Editing a minibinder against a DUF4364 protein

The binder covers a mostly helical surface of a DUF4364 domain-containing protein from Eubacteriales, where aromatic and aliphatic side chains lie among polar and charged ones. All structures and binding effects described here are predicted by computation, not measured.

Target sequence: MSSIENSRELAENKLILLYIIHNLESPVTNLLITKIILENKLMNYIFLQQYLDELCEGKFLTKIDSDEKLSYSISSAGKQSLEYFTSLIPAGIKARIDEALNKYKKSKKNEINIQSDFVAVKENEYIVSLRICEGSFTYIDLKMSVGSRNDANKICDNWAQNSEKLYSKILSALTDTGNDNFGK

Starting binder, 71 residues: MSLEKILRRAKGLFSEEEIEEILEEAEEVAEKGDKELAKRILEKMDKREAELFMQLLMAIIVIKAEEEEEQ

Each mutant is made from the incumbent, the best design so far, and compared with it. Edited residues always belong to the binder.

Does changing Arg9 to Ala and Val62 to Thr hurt binding?

Result: Yes, it is predicted to hurt. Before the edits, Arg9 in helix 1 grazes the target's Asn181 and Phe182, and Val62 in helix 4 rests against the target's Lys59 and Phe60. The mutant cannot be placed on the target reliably. A hydroxyl may suit that aromatic neighbour less than a methyl does, but the two edits cannot be judged separately.

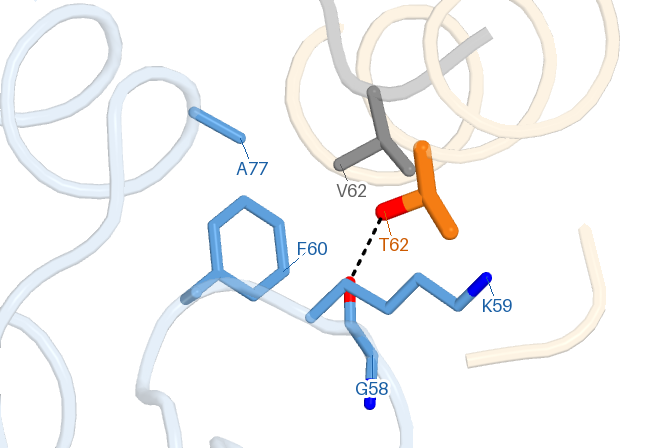
Val62 to Thr near the target's Gly58, Lys59, Phe60 and Ala77, with the old side chain gray, the new one orange and target residues blue. These views use one predicted model apiece and draw its polar contacts as dashes; the text goes by what most predictions agree on, which may be fewer bonds.

Is the interaction likely to be reinforced by Ala50 to Ile?

Result: Yes, the prediction is that it is reinforced. Ala50 in helix 4 has no consistent contact, whereas Ile reaches the target's Leu88. The larger side chain probably covers nonpolar surface that a methyl leaves open. This mutant becomes the incumbent.

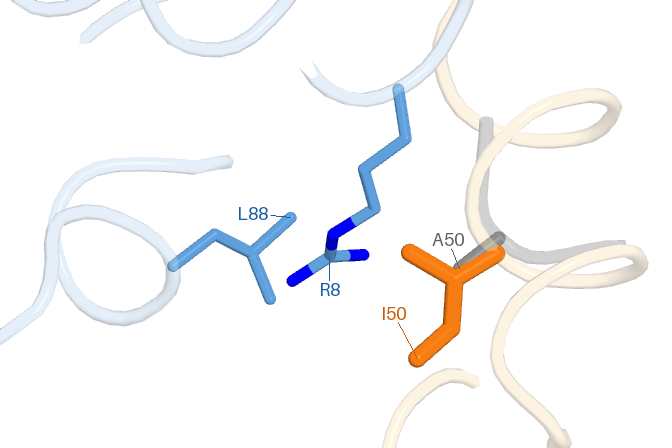
Ala50 to Ile, with the target's Arg8 and Leu88.

Would Lys35 to Pro be a step backward?

Result: No, it is a large predicted step forward. Lys35, at the start of helix 3, lies against the target's Glu83 and Tyr84 and forms a salt bridge with Glu83. Pro gives up the bridge but touches both residues. Its rigid ring may steady the helix's first turn, which could be worth more than a surface ion pair. Pro35 joins Ile50 in the incumbent.

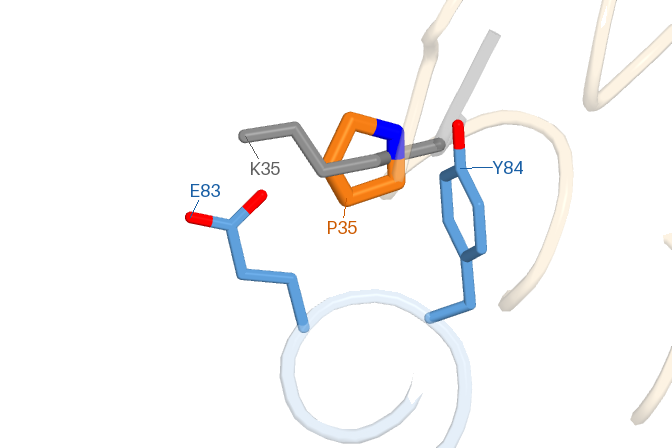
Lys35 to Pro, with the target's Glu83 and Tyr84.

Does Leu57 to Lys reduce how well the binder holds the target?

Result: Yes, the predicted hold is greatly reduced. Leu57 in helix 4 nestles against the target's Tyr84 and Phe85, and with Lys no dependable bound arrangement emerges. Burying a charge against these rings probably costs too much, since it must shed its surrounding water. Leu57 stays.

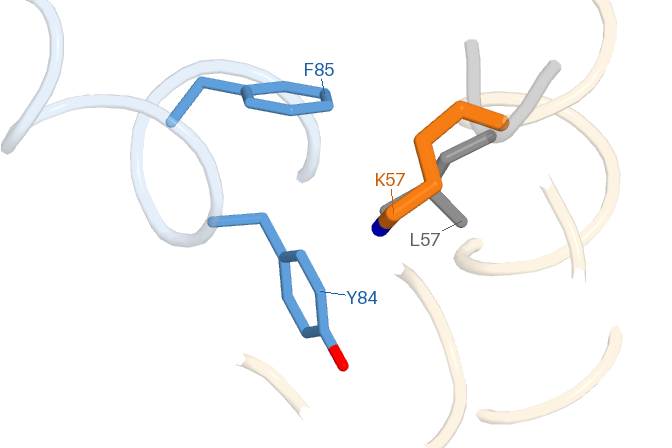
Leu57 to Lys, with the target's Tyr84 and Phe85.

A binder should be at least as good as the incumbent. Does Val29 to Leu clear that bar?

Result: No, it is predicted to fall far short. Both side chains reach from helix 2 to the target's Tyr84, but in the mutant the binder's Pro35 loses touch with that ring. The longer Leu may crowd a tight space, though the contacts alone do not explain so large a drop. Val29 stays.

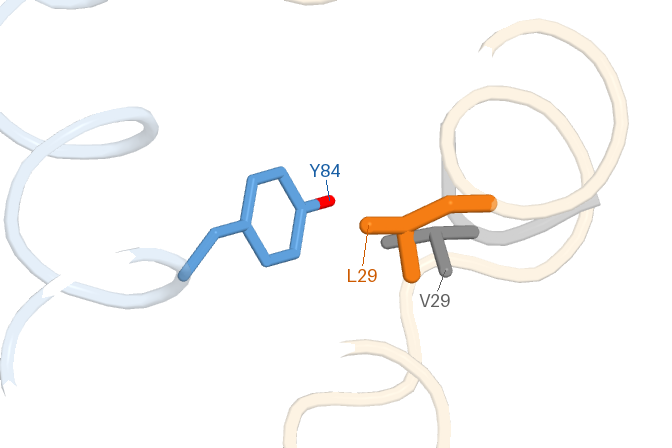
Val29 to Leu, with the target's Tyr84.

Do Glu51 to Val and Ile61 to Thr together weaken or strengthen the association?

Result: They strengthen the predicted association. Both lie in helix 4. Glu51 touches the target's Ser7, and Val adds its Arg8. Ile61 meets the target's Ala77, Gln80, Ser81 and Tyr84, while Thr keeps only Ala77 and Gln80, and the binder's Val62 now reaches Ala77 too. Val may fit the nonpolar stem of Arg8, and a small polar Thr may suit Gln80, but neither edit can be credited alone. Both enter the incumbent.

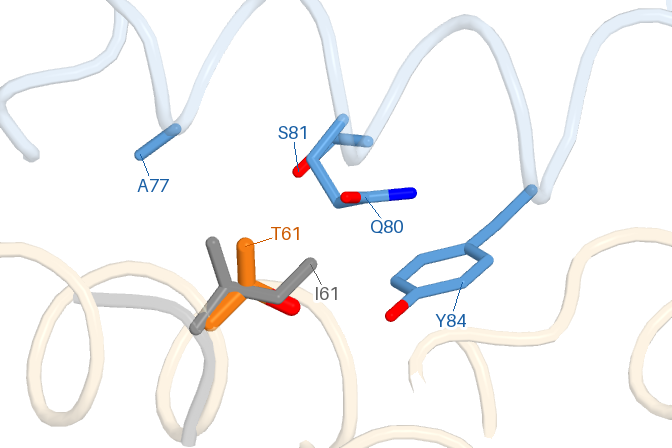
Ile61 to Thr, with the target's Ala77, Gln80, Ser81 and Tyr84.

Does Lys39 to Glu hurt binding?

Result: No, predicted binding is essentially unchanged. Lys39 in helix 3 only brushes the target's Ser87, and Glu sits against it more fully. With an uncharged partner, reversing the charge seems to matter little. The incumbent stands.

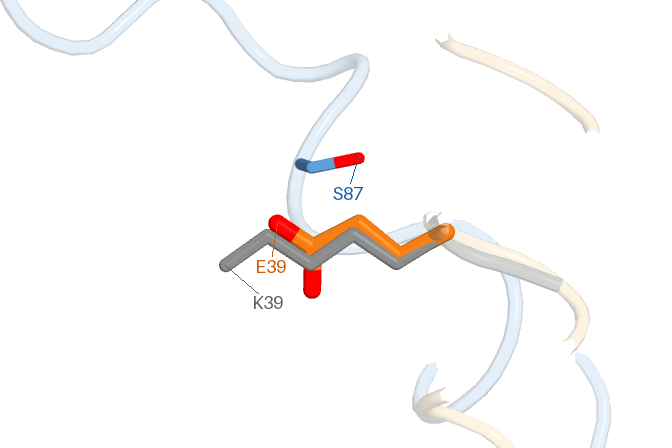
Lys39 to Glu, with the target's Ser87.

Is the interaction likely to be reinforced by Gly33 to Lys?

Result: No, it is likely left as is. Gly33, in the loop before helix 3, skims the target's Gln80 and Tyr84, and Lys does no more. The added side chain probably points toward water, and it is not kept.

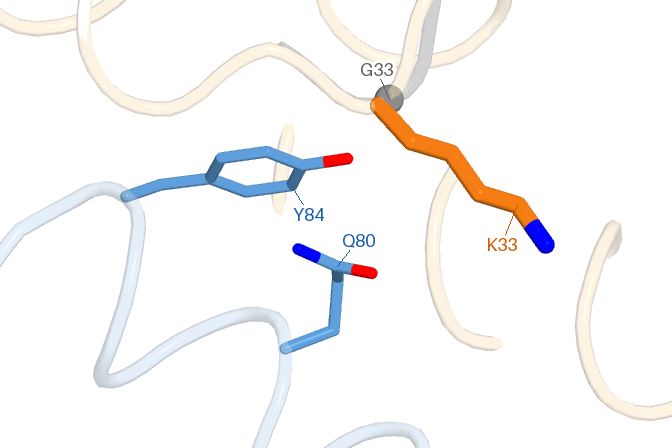
Gly33 to Lys, with the target's Gln80 and Tyr84.

Would Ser2 to Arg plus Asp34 to Ser be a step backward?

Result: No, the prediction is more like standing still. Position 2, at the binder's N-terminus, has no lasting contact either way, and loop position 34 only grazes the target's Tyr84 as Asp or Ser. The binder's Val62 slips off the target's Ala77 at no evident cost. Neither edit is carried forward.

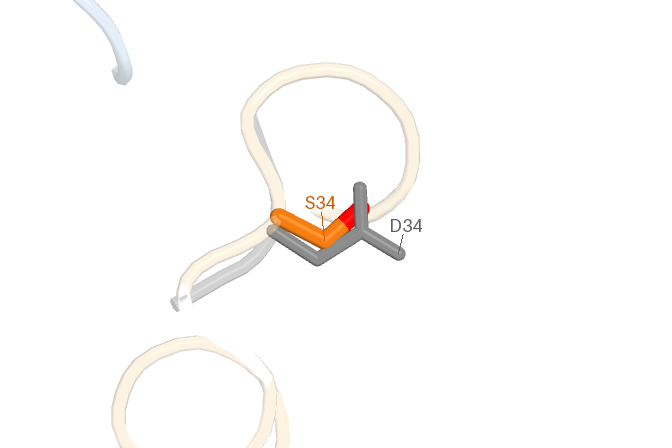
Asp34 to Ser, with no target residue near enough to be drawn.

Does Met58 to Ile loosen the binder's hold?

Result: Yes, the modelled hold is much looser. Met58 in helix 4 fits against the target's Phe60, Ser81 and Phe85, while Ile retains only the two rings. The binder's Met54 also loses the target's Leu15, and its Val62 loses Phe60 and Ala77. Flexible, unbranched Met probably reaches into a recess where branched Ile disturbs the seating of the helix. Met58 stays.

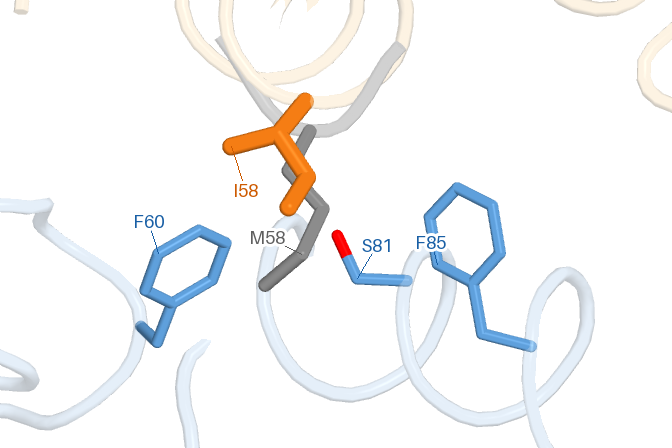
Met58 to Ile, with the target's Phe60, Ser81 and Phe85.

Is Ser2 to Arg, on its own, at least as good as the incumbent?

Result: Yes, it is predicted to match it. Neither side chain settles against the target, so the added charge apparently has nothing to work with. A tie leaves the incumbent in place.

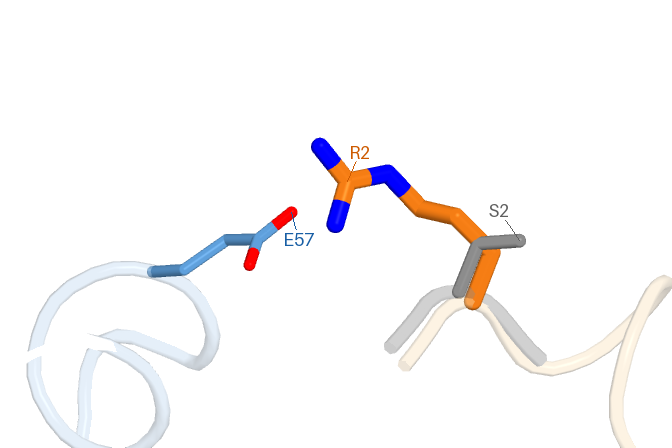
Ser2 to Arg, with the target's Glu57.

Does Val29 to Thr weaken or strengthen the association?

Result: It is predicted to do neither. Thr keeps the contact with the target's Tyr84, while the binder's Pro35 loses its own. That same loss occurs with Leu, so it cannot by itself explain Leu's large penalty. Thr has nearly the shape of Val, suggesting that size and branching matter more here than polarity. Val29 remains.

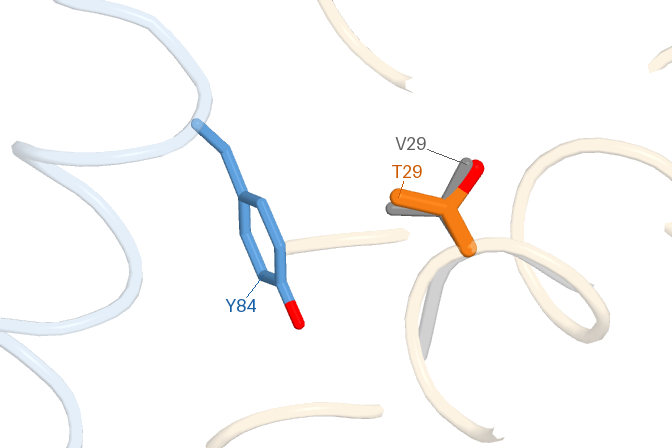
Val29 to Thr, with the target's Tyr84.

Does Lys39 to Thr hurt binding?

Result: No, computed binding is about the same. Thr, like Lys, makes only glancing contact with the target's Ser87, and the binder's Val62 leaves the target's Ala77. Positive, negative and neutral residues all fare alike here, as would fit an exposed edge. Lys39 remains.

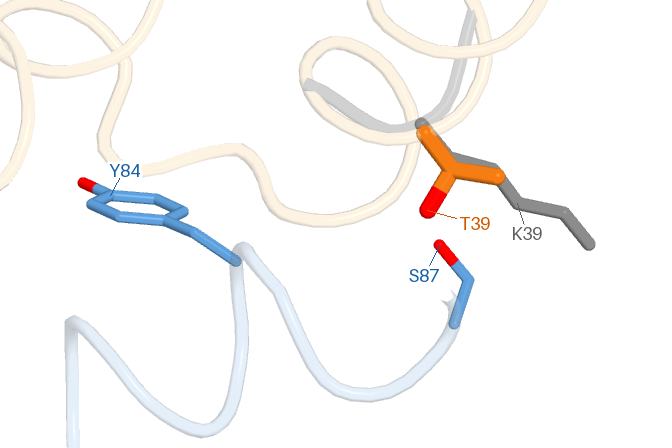
Lys39 to Thr, with the target's Tyr84 and Ser87.

Is the interaction likely to be reinforced by Arg9 to Asn?

Result: No, it is expected to stay as it is. In this incumbent Arg9 has no persistent target contact, and Asn gains none. The binder's Val62 again loses the target's Ala77, a contact that seems dispensable. The edit is set aside.

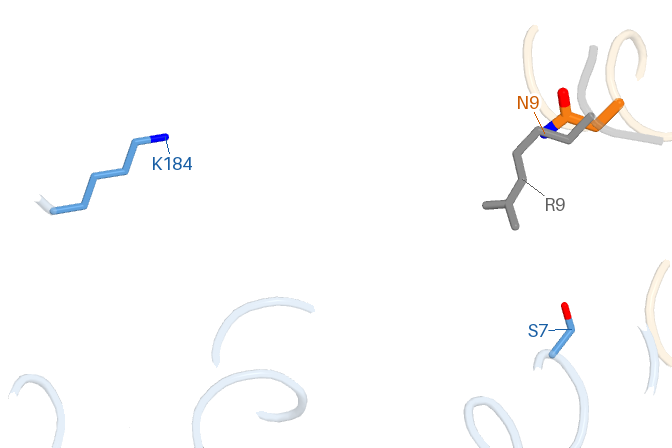
Arg9 to Asn, with the target's Ser7 and Lys184.

Would Gly33 to Lys with Leu42 to Met be a step backward?

Result: No, predicted binding holds level. Lys33 still only skims the target's Gln80 and Tyr84. In helix 3, Met42 takes over Leu's contacts with the target's Phe85 and Leu88, so a nonpolar side chain of similar size appears to serve equally well. The incumbent is unchanged.

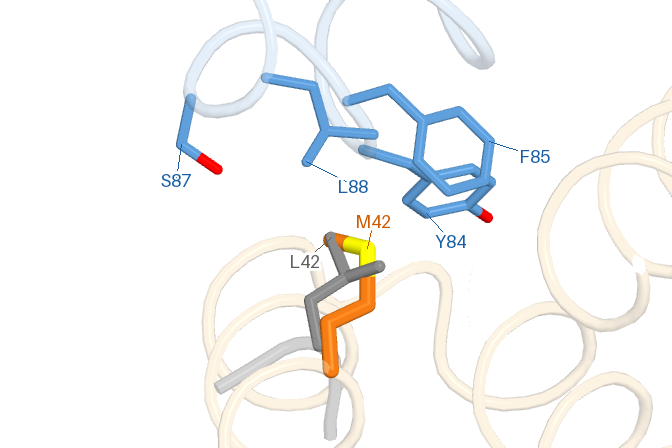
Leu42 to Met, with the target's Tyr84, Phe85, Ser87 and Leu88.

Does Arg9 to Glu with Gly33 to Lys reduce the binder's hold?

Result: No, the predicted hold is unaffected, and neither edit is kept. Position 9 remains out of steady contact and position 33 remains marginal. The binder's Thr61 gains the target's Tyr84, while its Val62 loses Ala77. Such tolerance at position 9 hints that Val62 to Thr caused the first mutant's decline, although that mutant had Ala9 and a different parent.

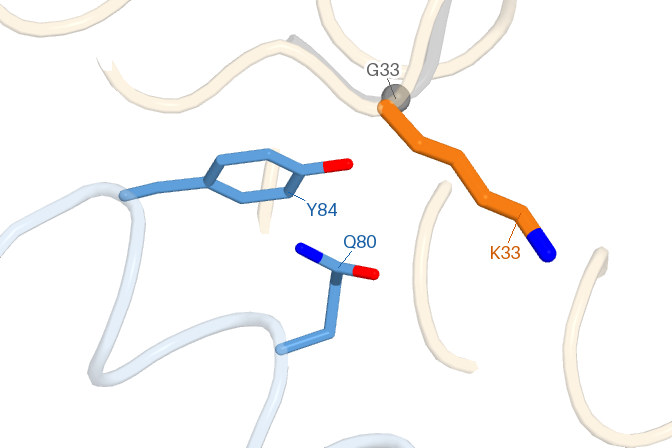
Gly33 to Lys, with the target's Gln80 and Tyr84.

Does Val51 to Phe meet the standard set by the incumbent?

Result: Yes, the two are predicted to be about equal. Phe keeps the target's Ser7 but loses its Arg8, and the binder's Lys47 comes close to that similarly charged arginine. The larger ring brings no apparent benefit, so Val51 remains.

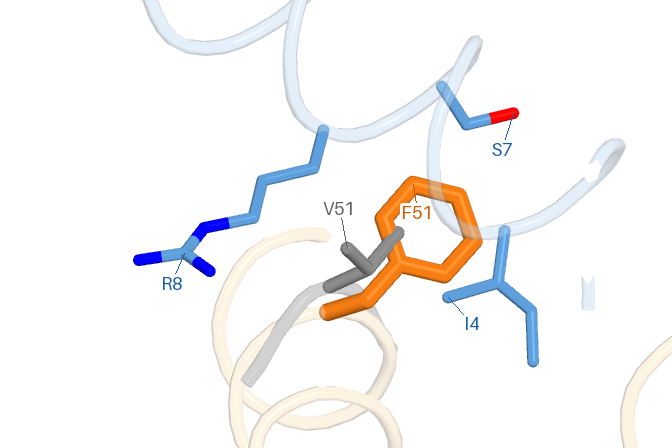
Val51 to Phe, with the target's Ile4, Ser7 and Arg8.

Do Val29 to Thr and Gly33 to Lys together weaken or strengthen the association?

Result: Neither, by prediction. Thr29 still meets the target's Tyr84, and Lys33 brushes its Gln80 and Tyr84. The binder's Pro35 loses Tyr84 and its Val62 loses Ala77. Each edit is neutral alone, and the pair also leaves the incumbent standing.

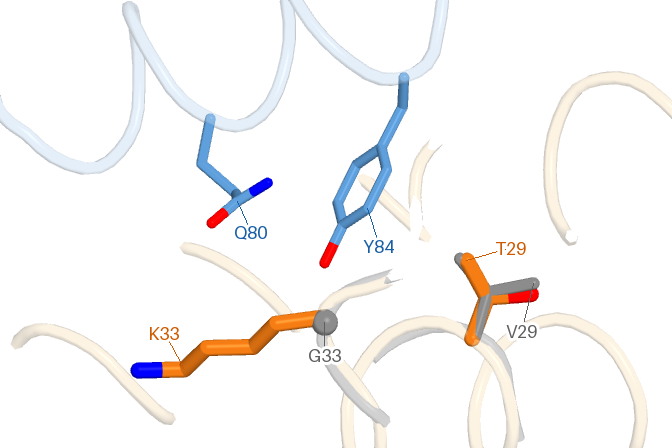
Val29 to Thr and Gly33 to Lys, with the target's Gln80 and Tyr84.

The best design overall carries Lys35 to Pro, Ala50 to Ile, Glu51 to Val and Ile61 to Thr. Its interface is modelled with confidence, and it is predicted to bind far better than the starting design.

Final binder: MSLEKILRRAKGLFSEEEIEEILEEAEEVAEKGDPELAKRILEKMDKREIVLFMQLLMAITVIKAEEEEEQ

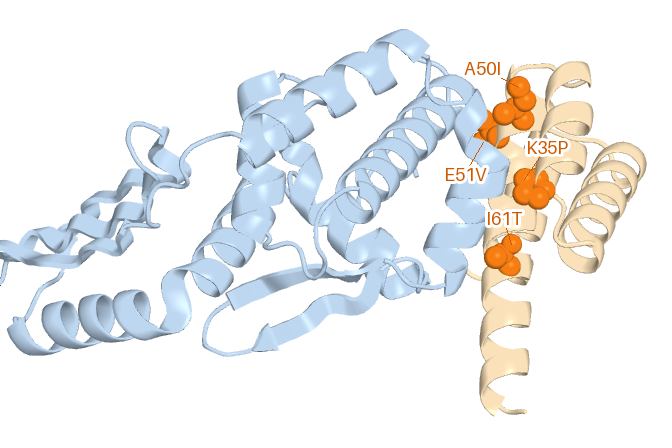
The whole final complex, with the target pale blue, the binder pale orange and side chains that differ from the start as orange spheres.

The predictions favor a binder that covers the target's Tyr84, Phe85, Leu88 and Phe60 with closely fitted nonpolar side chains. On the binder, that means Leu57 against the Tyr84 and Phe85 rings, unbranched Met58 beside the target's Phe60 and Ser81, and Leu or Met at 42. The binder's Phe53 and Met54, never edited, complete this core. Around the target's Tyr84, the predictions favor Pro at binder position 35 and a compact Val or Thr at 29.

Ile is favored over Ala at binder position 50, although its contact with the target's Leu88 is not a steady feature of the final model. Val51 and Thr61 are favored as a pair, with Phe an equal alternative at 51. The binder's Val62 and Glu66 meet the target's Lys59, the latter through a salt bridge whose value is untested. Binder positions 2, 9, 33, 34 and 39 appear to offer little gain. The predictions argue most strongly against Lys at 57, Ile at 58 and Leu at 29, and more tentatively against Thr at 62.